# Reworking a minibinder against a bacterial ABM domain-containing protein

The target was a bacterial ABM domain-containing protein.

Target sequence: MYAVFRETTYAPERPIQDAPEFVEFDRLHAGRPGYRGTVVTDVGDGRHLTMTLWATADDMHAAREALGPAIGKLLGPLMTAPSVLLGTGPVVVNDLLEAAAADGDIR

Starting binder: SELRRKIRELKELAREILEQTDDEEIAEAIEEFLDNADEFAEEVEAGDAAAFLRLMIRIANEVYDFAEDNDVSDDLDDLIKEFARKWYALLFGI

Predicted complex (target, then binder):
């Protein structure tokens, strides 16, 4: 499993989860082969920290090639600064997905 | 800075595209990138790039759409796609 971390800044006047462009992008993103999930956290002033999980690094690279135009056309109009790639790498510990996969097994 | 380094790499690719293309449409888009790349980097570092970002996204979209819509030599197609991928990666953190 491979993770991508980025920071994207959107115009703060509207929550991105309510923007039709973001909803459509999220659908296309989740439809890519090897997609395993995304967490988007609003950390203030329009700044959002994003973690996306992929089955393999190859799946991540293929998605990057396929999604560039969709990002430019859908997310671009919402953005106020370029996204910053914070890092990529293999997932060495993932207790988050284990907890979610154990749905209804709250401890 | 990482941003300035990435801009420099993109400018080198842009110049290679200009050397290989006879197409006025792609040449104009690439020249517009070259004319604005340094100012774009300055505006990003100053934290006030929103309007300039839309210009640079439009240029990226035009370059990508050109490669999709036109028959060019394999070598030129590879350069344009590499430029577009790296430009999208810089703009969108992918």
């Amino acid at each position: 499993m491979y993770a991508v971390f980025r920071e994207t800044t959107y115009a703060p006047e509207r929550p991105i989860q309510d923007a039709p462009e973001f909803v459509e992008f999220d659908r296309l993103h989740a439809g890519r082969p090897g997609y395993r999930g995304t967490v988007v956290t609003d950390v203030g002033d329009g700044r959002h920290l994003t973690m996306t999980l992929w089955a393999t690094a190859d799946d991540m690279h293929a998605a990057r090639e396929a999604l560039g135009p969709a990002i430019g056309k859908l997310l671009g109009p919402l953005m106020t600064a370029p996204s910053v790639l914070l890092g990529t790498g293999p997932v060495v510990v993932n207790d988050l997905l284990e907890a979610a996969a154990a749905d209804g097994d709250i401890r | 800075s990482e941003l300035r380094r990435k801009i420099r790499e993109l400018k080198e690719l842009a110049r290679e595209i200009l050397e290989q293309t006879d197409d006025e449409e792609i040449a104009e888009a690439i020249e517009e990138f070259l004319d604005n790349a340094d100012e774009f980097a300055e505006e990003v570092e100053a934290g006030d790039a929103a309007a300039f970002l839309r210009l640079m996204i439009r240029i990226a979209n035009e370059v990508y759409d050109f490669a999709e819509d036109n028959d060019v030599s394999d070598d030129l197609d590879d350069l344009i796609k590499e430029f577009a991928r790296k430009w999208y990666a810089l703009l969108f953190g992918i």

However plausible they look, all the structures and binding effects here were computed, not measured.

## The binder's helices and tail

The first trial was L53I, in the binder's third helix. The starting design could not be placed reliably on the target, so L53 had no known partners. The replacement made predicted binding worse. The position of the complex stayed uncertain, leaving no contacts to explain why.

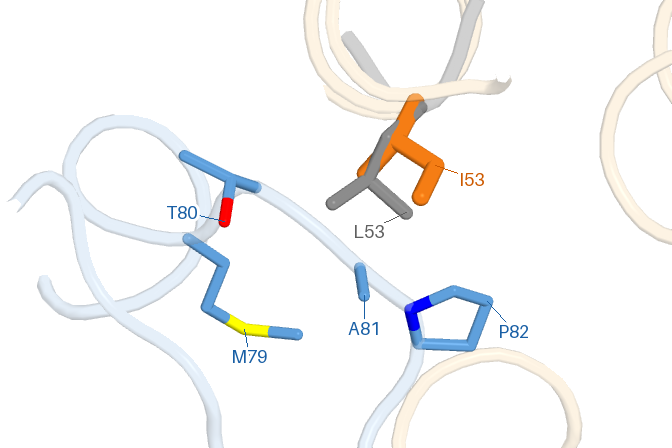
L53I near target M79, T80, A81 and P82, with the old side chain gray, the new one orange and target residues blue. In every panel, a dashed line is a polar contact in that particular model; the text counts only contacts that most of the models share.

Next came I94V, shortening the binder's C-terminal residue, whose contacts were also unknown. In the model, this form performed worse than the starting design. It had no dependable binding arrangement either.

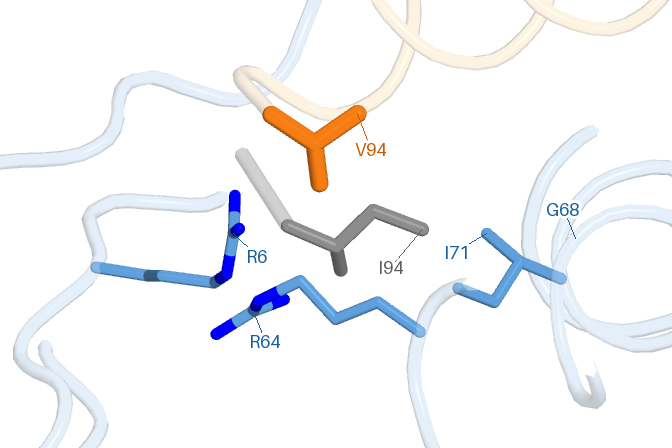
I94V with target R6, R64, G68 and I71.

F40M swapped an aromatic ring in the second helix, with no established partner, for a flexible chain. Binding dropped, per the model. The placement remained unsettled, and so did the cause.

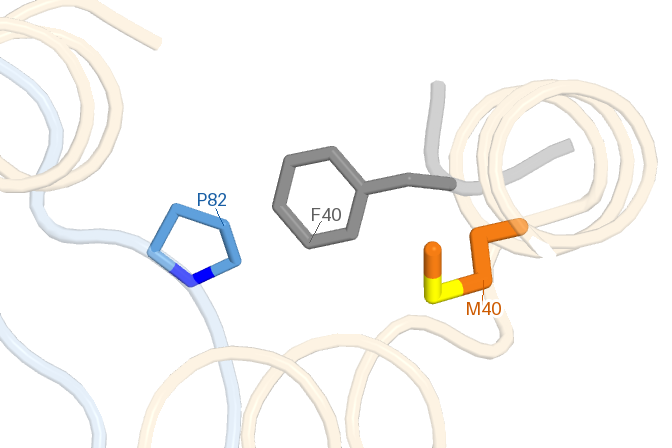
F40M beside target P82.

I94R put a long, positively charged side chain in place of the terminal isoleucine, still without known contacts. The predicted call was reduced binding. No trustworthy interface emerged to interpret.

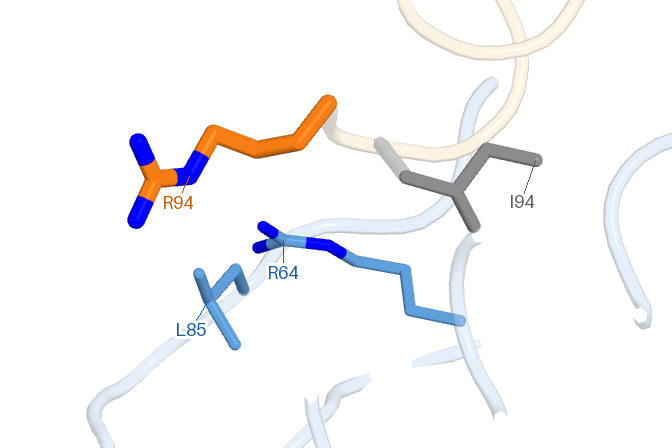
I94R with target R64 and L85, the old binder laid onto the new pose.

L91Q made a fourth-helix leucine polar, again with no contacts to go on. I'd call it a predicted loser for binding. The model still could not settle where the binder sat, and the starting design remained the best so far.

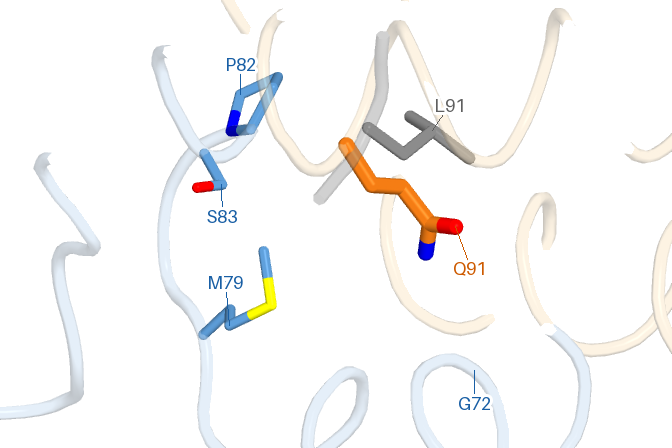
L91Q with target G72, M79, P82 and S83.

L53M returned to the unplaced third-helix leucine and gave it an unbranched side chain. This binder was expected to bind more avidly than the starting design. A credible interface appeared, with M53 lying against the target loop of M79, T80, A81 and P82. Methionine's flexibility probably let it follow that loop in a way branched leucine and isoleucine could not. L53M was carried forward.

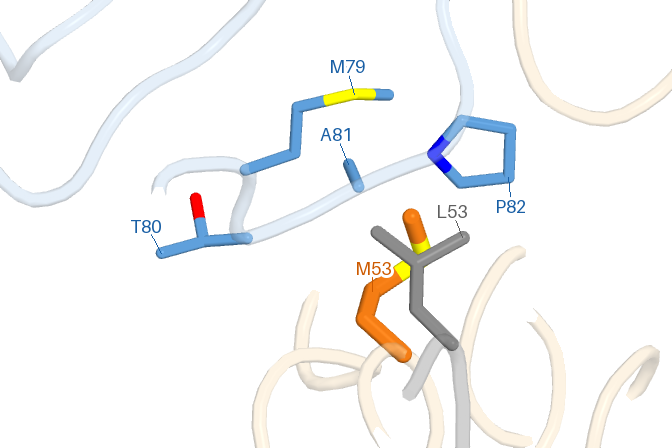
L53M against target M79, T80, A81 and P82.

With M53 in place, the next trial was I94L, where the isoleucine rested against target R64 and I71. It made predicted binding far better. L94 kept the I71 contact, and its backbone formed a hydrogen bond to R64. Leucine branches farther from the main chain than isoleucine, which may have let the tail make both interactions together. The best design so far now carried L53M+I94L.

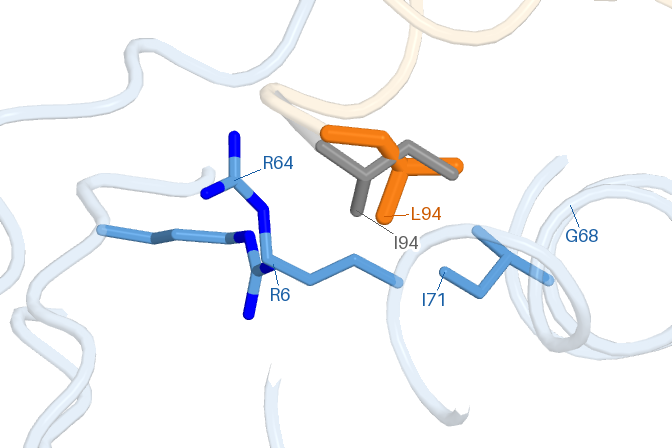
I94L among target R6, R64, G68 and I71.

## Around the target's helix and adjoining loop

R54H replaced a third-helix arginine that only grazed target P77. Against the target, this form was modelled on a par with the best design so far. The histidine made fuller contact with P77, but that apparently counted for little, and R54 stayed.

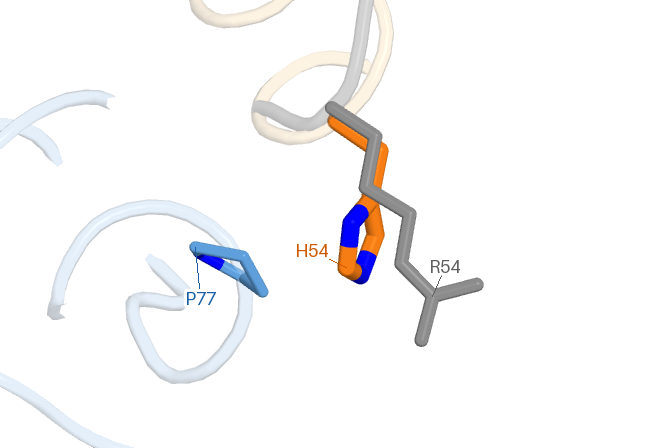
R54H next to target P77.

M53F put a rigid ring where the binder's methionine followed target M79 through P82. Binding dropped sharply, per the model. F53 touched the same residues, but the backbone hydrogen bond between binder A50 and target T80 disappeared. The bulkier ring likely held the two main chains apart.

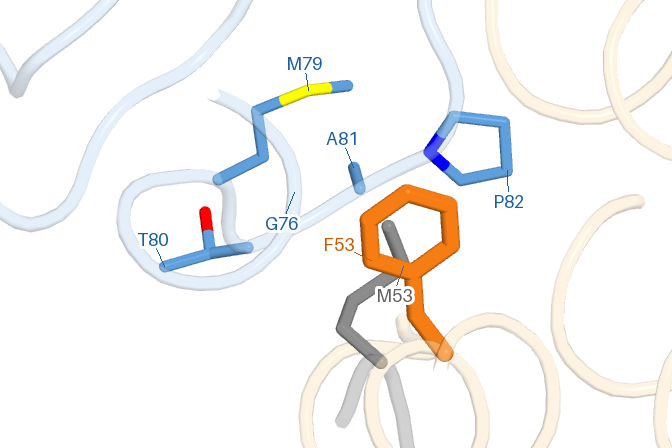
M53F with target G76, M79, T80, A81 and P82.

F92Q replaced a fourth-helix phenylalanine nestled against target G68, I71, G72 and M79. The prediction was greatly reduced binding. Of those partners, Q92 kept only I71, while its side chain hydrogen-bonded to the backbone of R64 and its own backbone to R6.

Nearby, binder Y88, L90 and L91 gained contacts with target G72, P82 and I71, respectively, but binder N61 lost its packing against G72 and G93 lost its hydrogen bond to R6. Glycines leave a helix surface open to a broad, flat ring, and the new interactions probably could not repay the loss of that nonpolar cover.

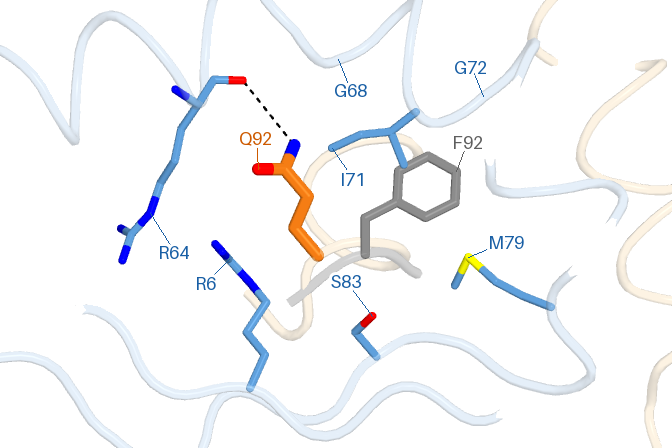
F92Q with target R6, R64, G68, I71, G72, M79 and S83.

M53I placed a beta-branched residue at the binder's contact with target M79 through P82. I'd call it a heavy loser for predicted binding. The complex could no longer be placed with confidence, even with L94 present. A shorter, stiffer side chain presumably fitted the loop poorly, in keeping with the first trial.

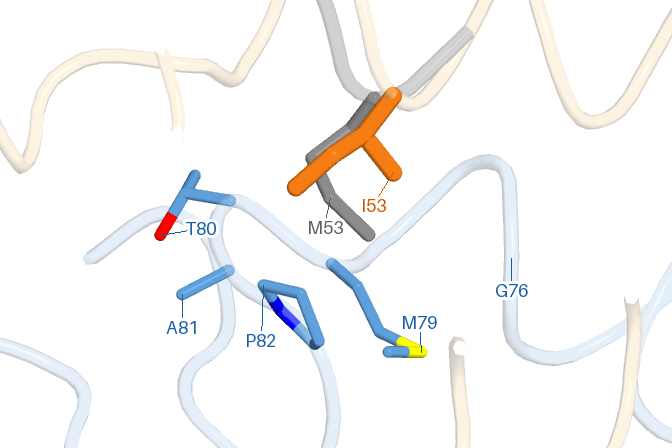
M53I near target G76, M79, T80, A81 and P82.

V44L enlarged a second-helix valine that touched target P82. This binder was expected to bind less avidly than the best design so far. L44 still reached P82, and binder G93 gained a backbone hydrogen bond with target S83. However, binder F40 lost P82, I57 lost G72, and the A50 hydrogen bond to T80 broke. The extra bulk seems to have nudged the binder out of its seat.

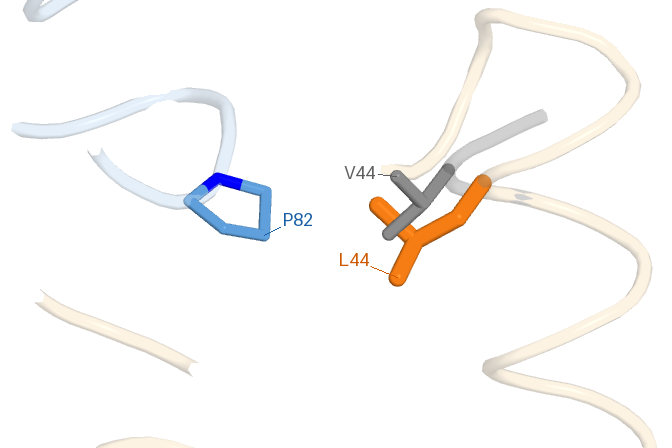
V44L beside target P82.

I57V trimmed a third-helix isoleucine that lay against target G72 and G76. It made predicted binding better. V57 kept both partners, so the contacts alone did not explain the gain, though a smaller side chain may have sat more comfortably against the glycines. The best design so far became L53M+I57V+I94L.

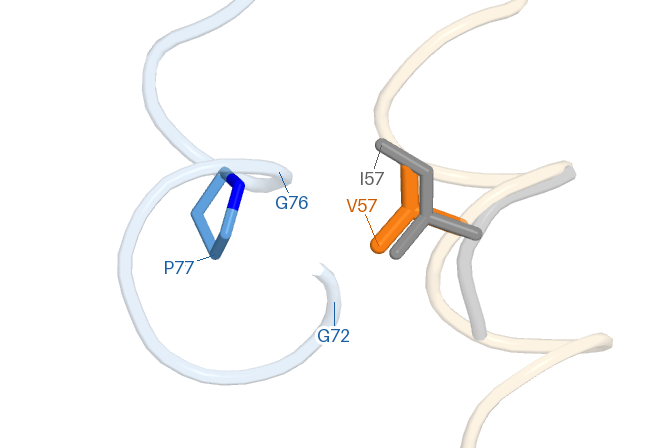
I57V with target G72, G76 and P77.

M53F was then tested alongside V57, with the methionine still lying along target M79 through P82. In the model, this form performed worse than the best design so far. Once more the ring kept the loop contacts while the bond from binder A50 to target T80 was lost. The repeat supported the idea that phenylalanine crowded this spot.

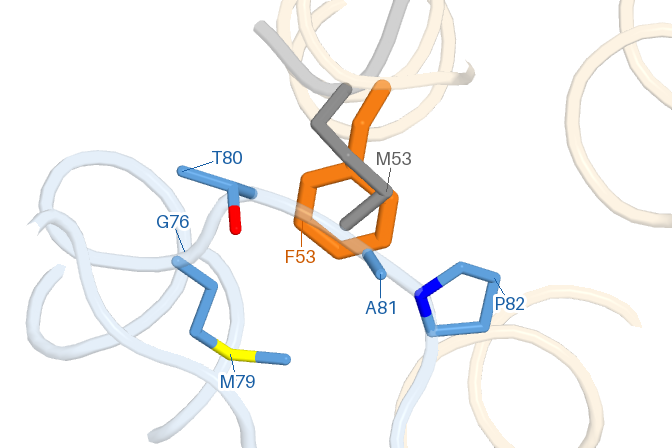
M53F, in the V57 binder, with target G76, M79, T80, A81 and P82.

A50E added length and negative charge to a third-helix alanine that touched target T80 and shared a backbone hydrogen bond with it. Binding held roughly steady, per the model. E50 preserved both interactions, probably because a bond between main chains asks little of the side chain. A50 was retained.

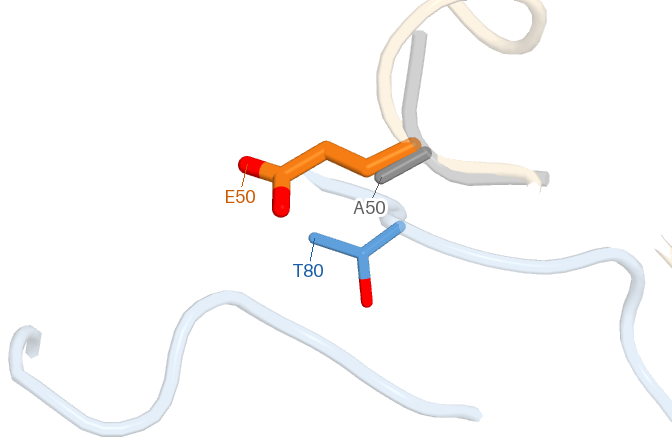
A50E next to target T80.

## The tail and the target's helix face

L94V shortened the binder's terminal leucine, which touched target I71 and hydrogen-bonded through its backbone to R64. The predicted call was reduced binding. V94 merely brushed R6, R64 and I71, and the hydrogen bond was gone. Binder Y88 gained G72 but lost P69, V57 lost G72, and the F92 backbone picked up R6. Valine, short and beta-branched, probably could not hold the tail where leucine had.

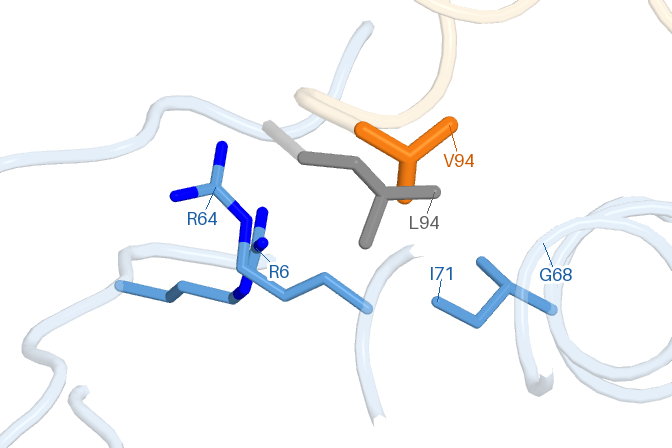
L94V among target R6, R64, G68 and I71.

N61L removed the amide of a third-helix asparagine that sat against target G72 and hydrogen-bonded to its backbone. I'd call it a major loser for predicted binding. L61 touched G72 and K73 but could not make that bond. The salt bridge from binder D65 to target K73 also vanished, along with the contacts of V57 with G72 and Y88 with P69.

Binder G93 gained a backbone hydrogen bond with S83 and L94 leaned on R64, evidently without compensating. The amide may have kept this whole face in register.

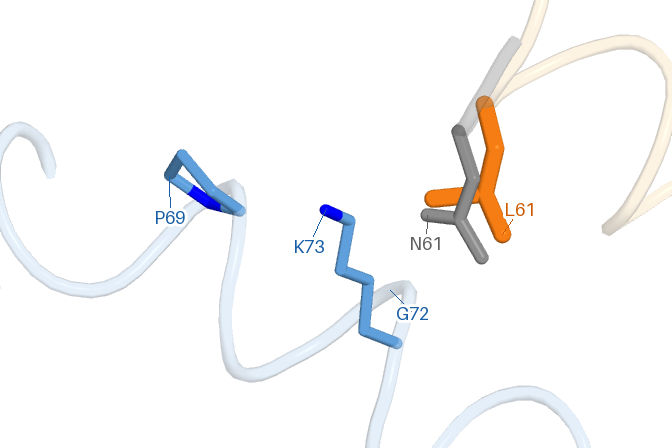
N61L with target P69, G72 and K73.

L91F enlarged a fourth-helix leucine whose backbone hydrogen-bonded to that of target S83. This binder was expected to bind far less avidly than the best design so far. It had no reliable placement, so the cause was unclear, although a ring might have obstructed the close approach of the two backbones.

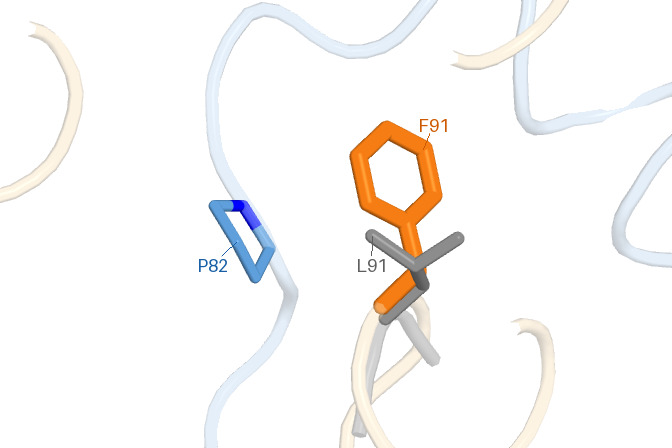
L91F near target P82.

N61S offered a smaller polar residue in place of the binder asparagine bonded to target G72. It made predicted binding far worse. S61 scarcely reached G72 and formed no hydrogen bond with it. As with leucine, binder L94 gained contact with R64, while the D65 salt bridge to K73 and the Y88 contact with P69 were lost. The position seemed to need both asparagine's reach and its hydrogen-bond donor.

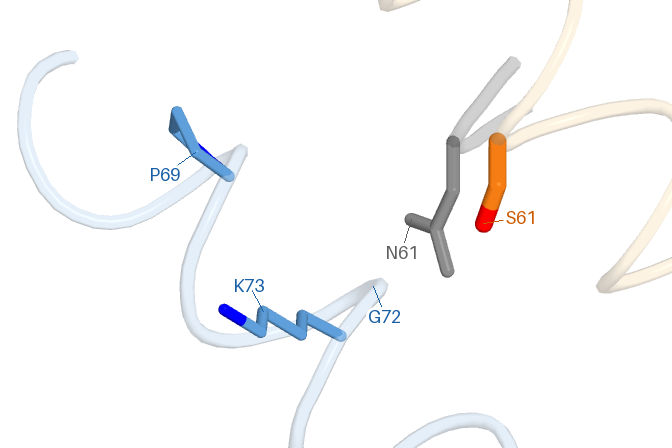
N61S with target P69, G72 and K73.

## The interface as a whole

The best design overall was L53M+I57V+I94L. It was predicted to bind far better than the starting design, with a confidently modelled interface.

Final binder: SELRRKIRELKELAREILEQTDDEEIAEAIEEFLDNADEFAEEVEAGDAAAFMRLMVRIANEVYDFAEDNDVSDDLDDLIKEFARKWYALLFGL

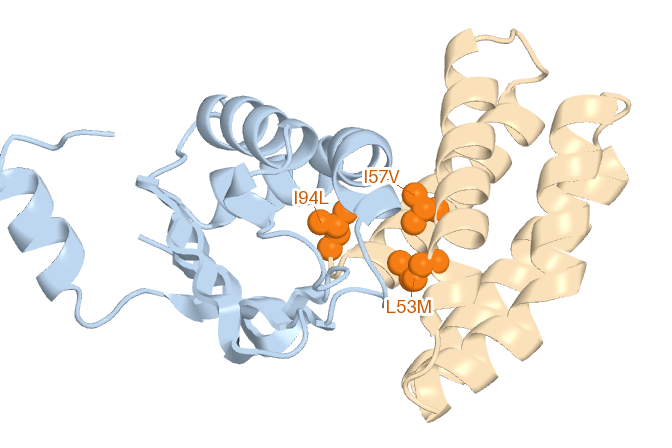
The final complex, with the target pale blue, the binder pale orange and side chains that differ from the start as orange spheres.

Along the target's M79 to P82 loop, the predictions favored a flexible, unbranched methionine at binder position 53 over leucine, isoleucine or phenylalanine. Binder F40 and V44 flanked P82, and enlarging V44 was unfavorable. Main-chain hydrogen bonds ran from binder A50 to target T80 and from L91 to S83. Position 50 tolerated glutamate, and nearby position 54 histidine, but position 91 did best as leucine.

On the target's glycine-rich helix face, the predictions favored compact valine at binder position 57, an aromatic ring at 92 covering I71, G72 and M79, and asparagine at 61 to reach the G72 backbone. Binder Y64 and Y88 against P69, and D65 paired with K73, completed that face, though none was itself varied. At the tail, they favored leucine at 94 against I71, with the G93 and L94 backbones bonded to target R6 and R64.

The replacements to avoid, by these predictions, were added bulk at 44, 53 or 91, beta-branching at 53 or 94, glutamine for F92, and loss of the N61 amide.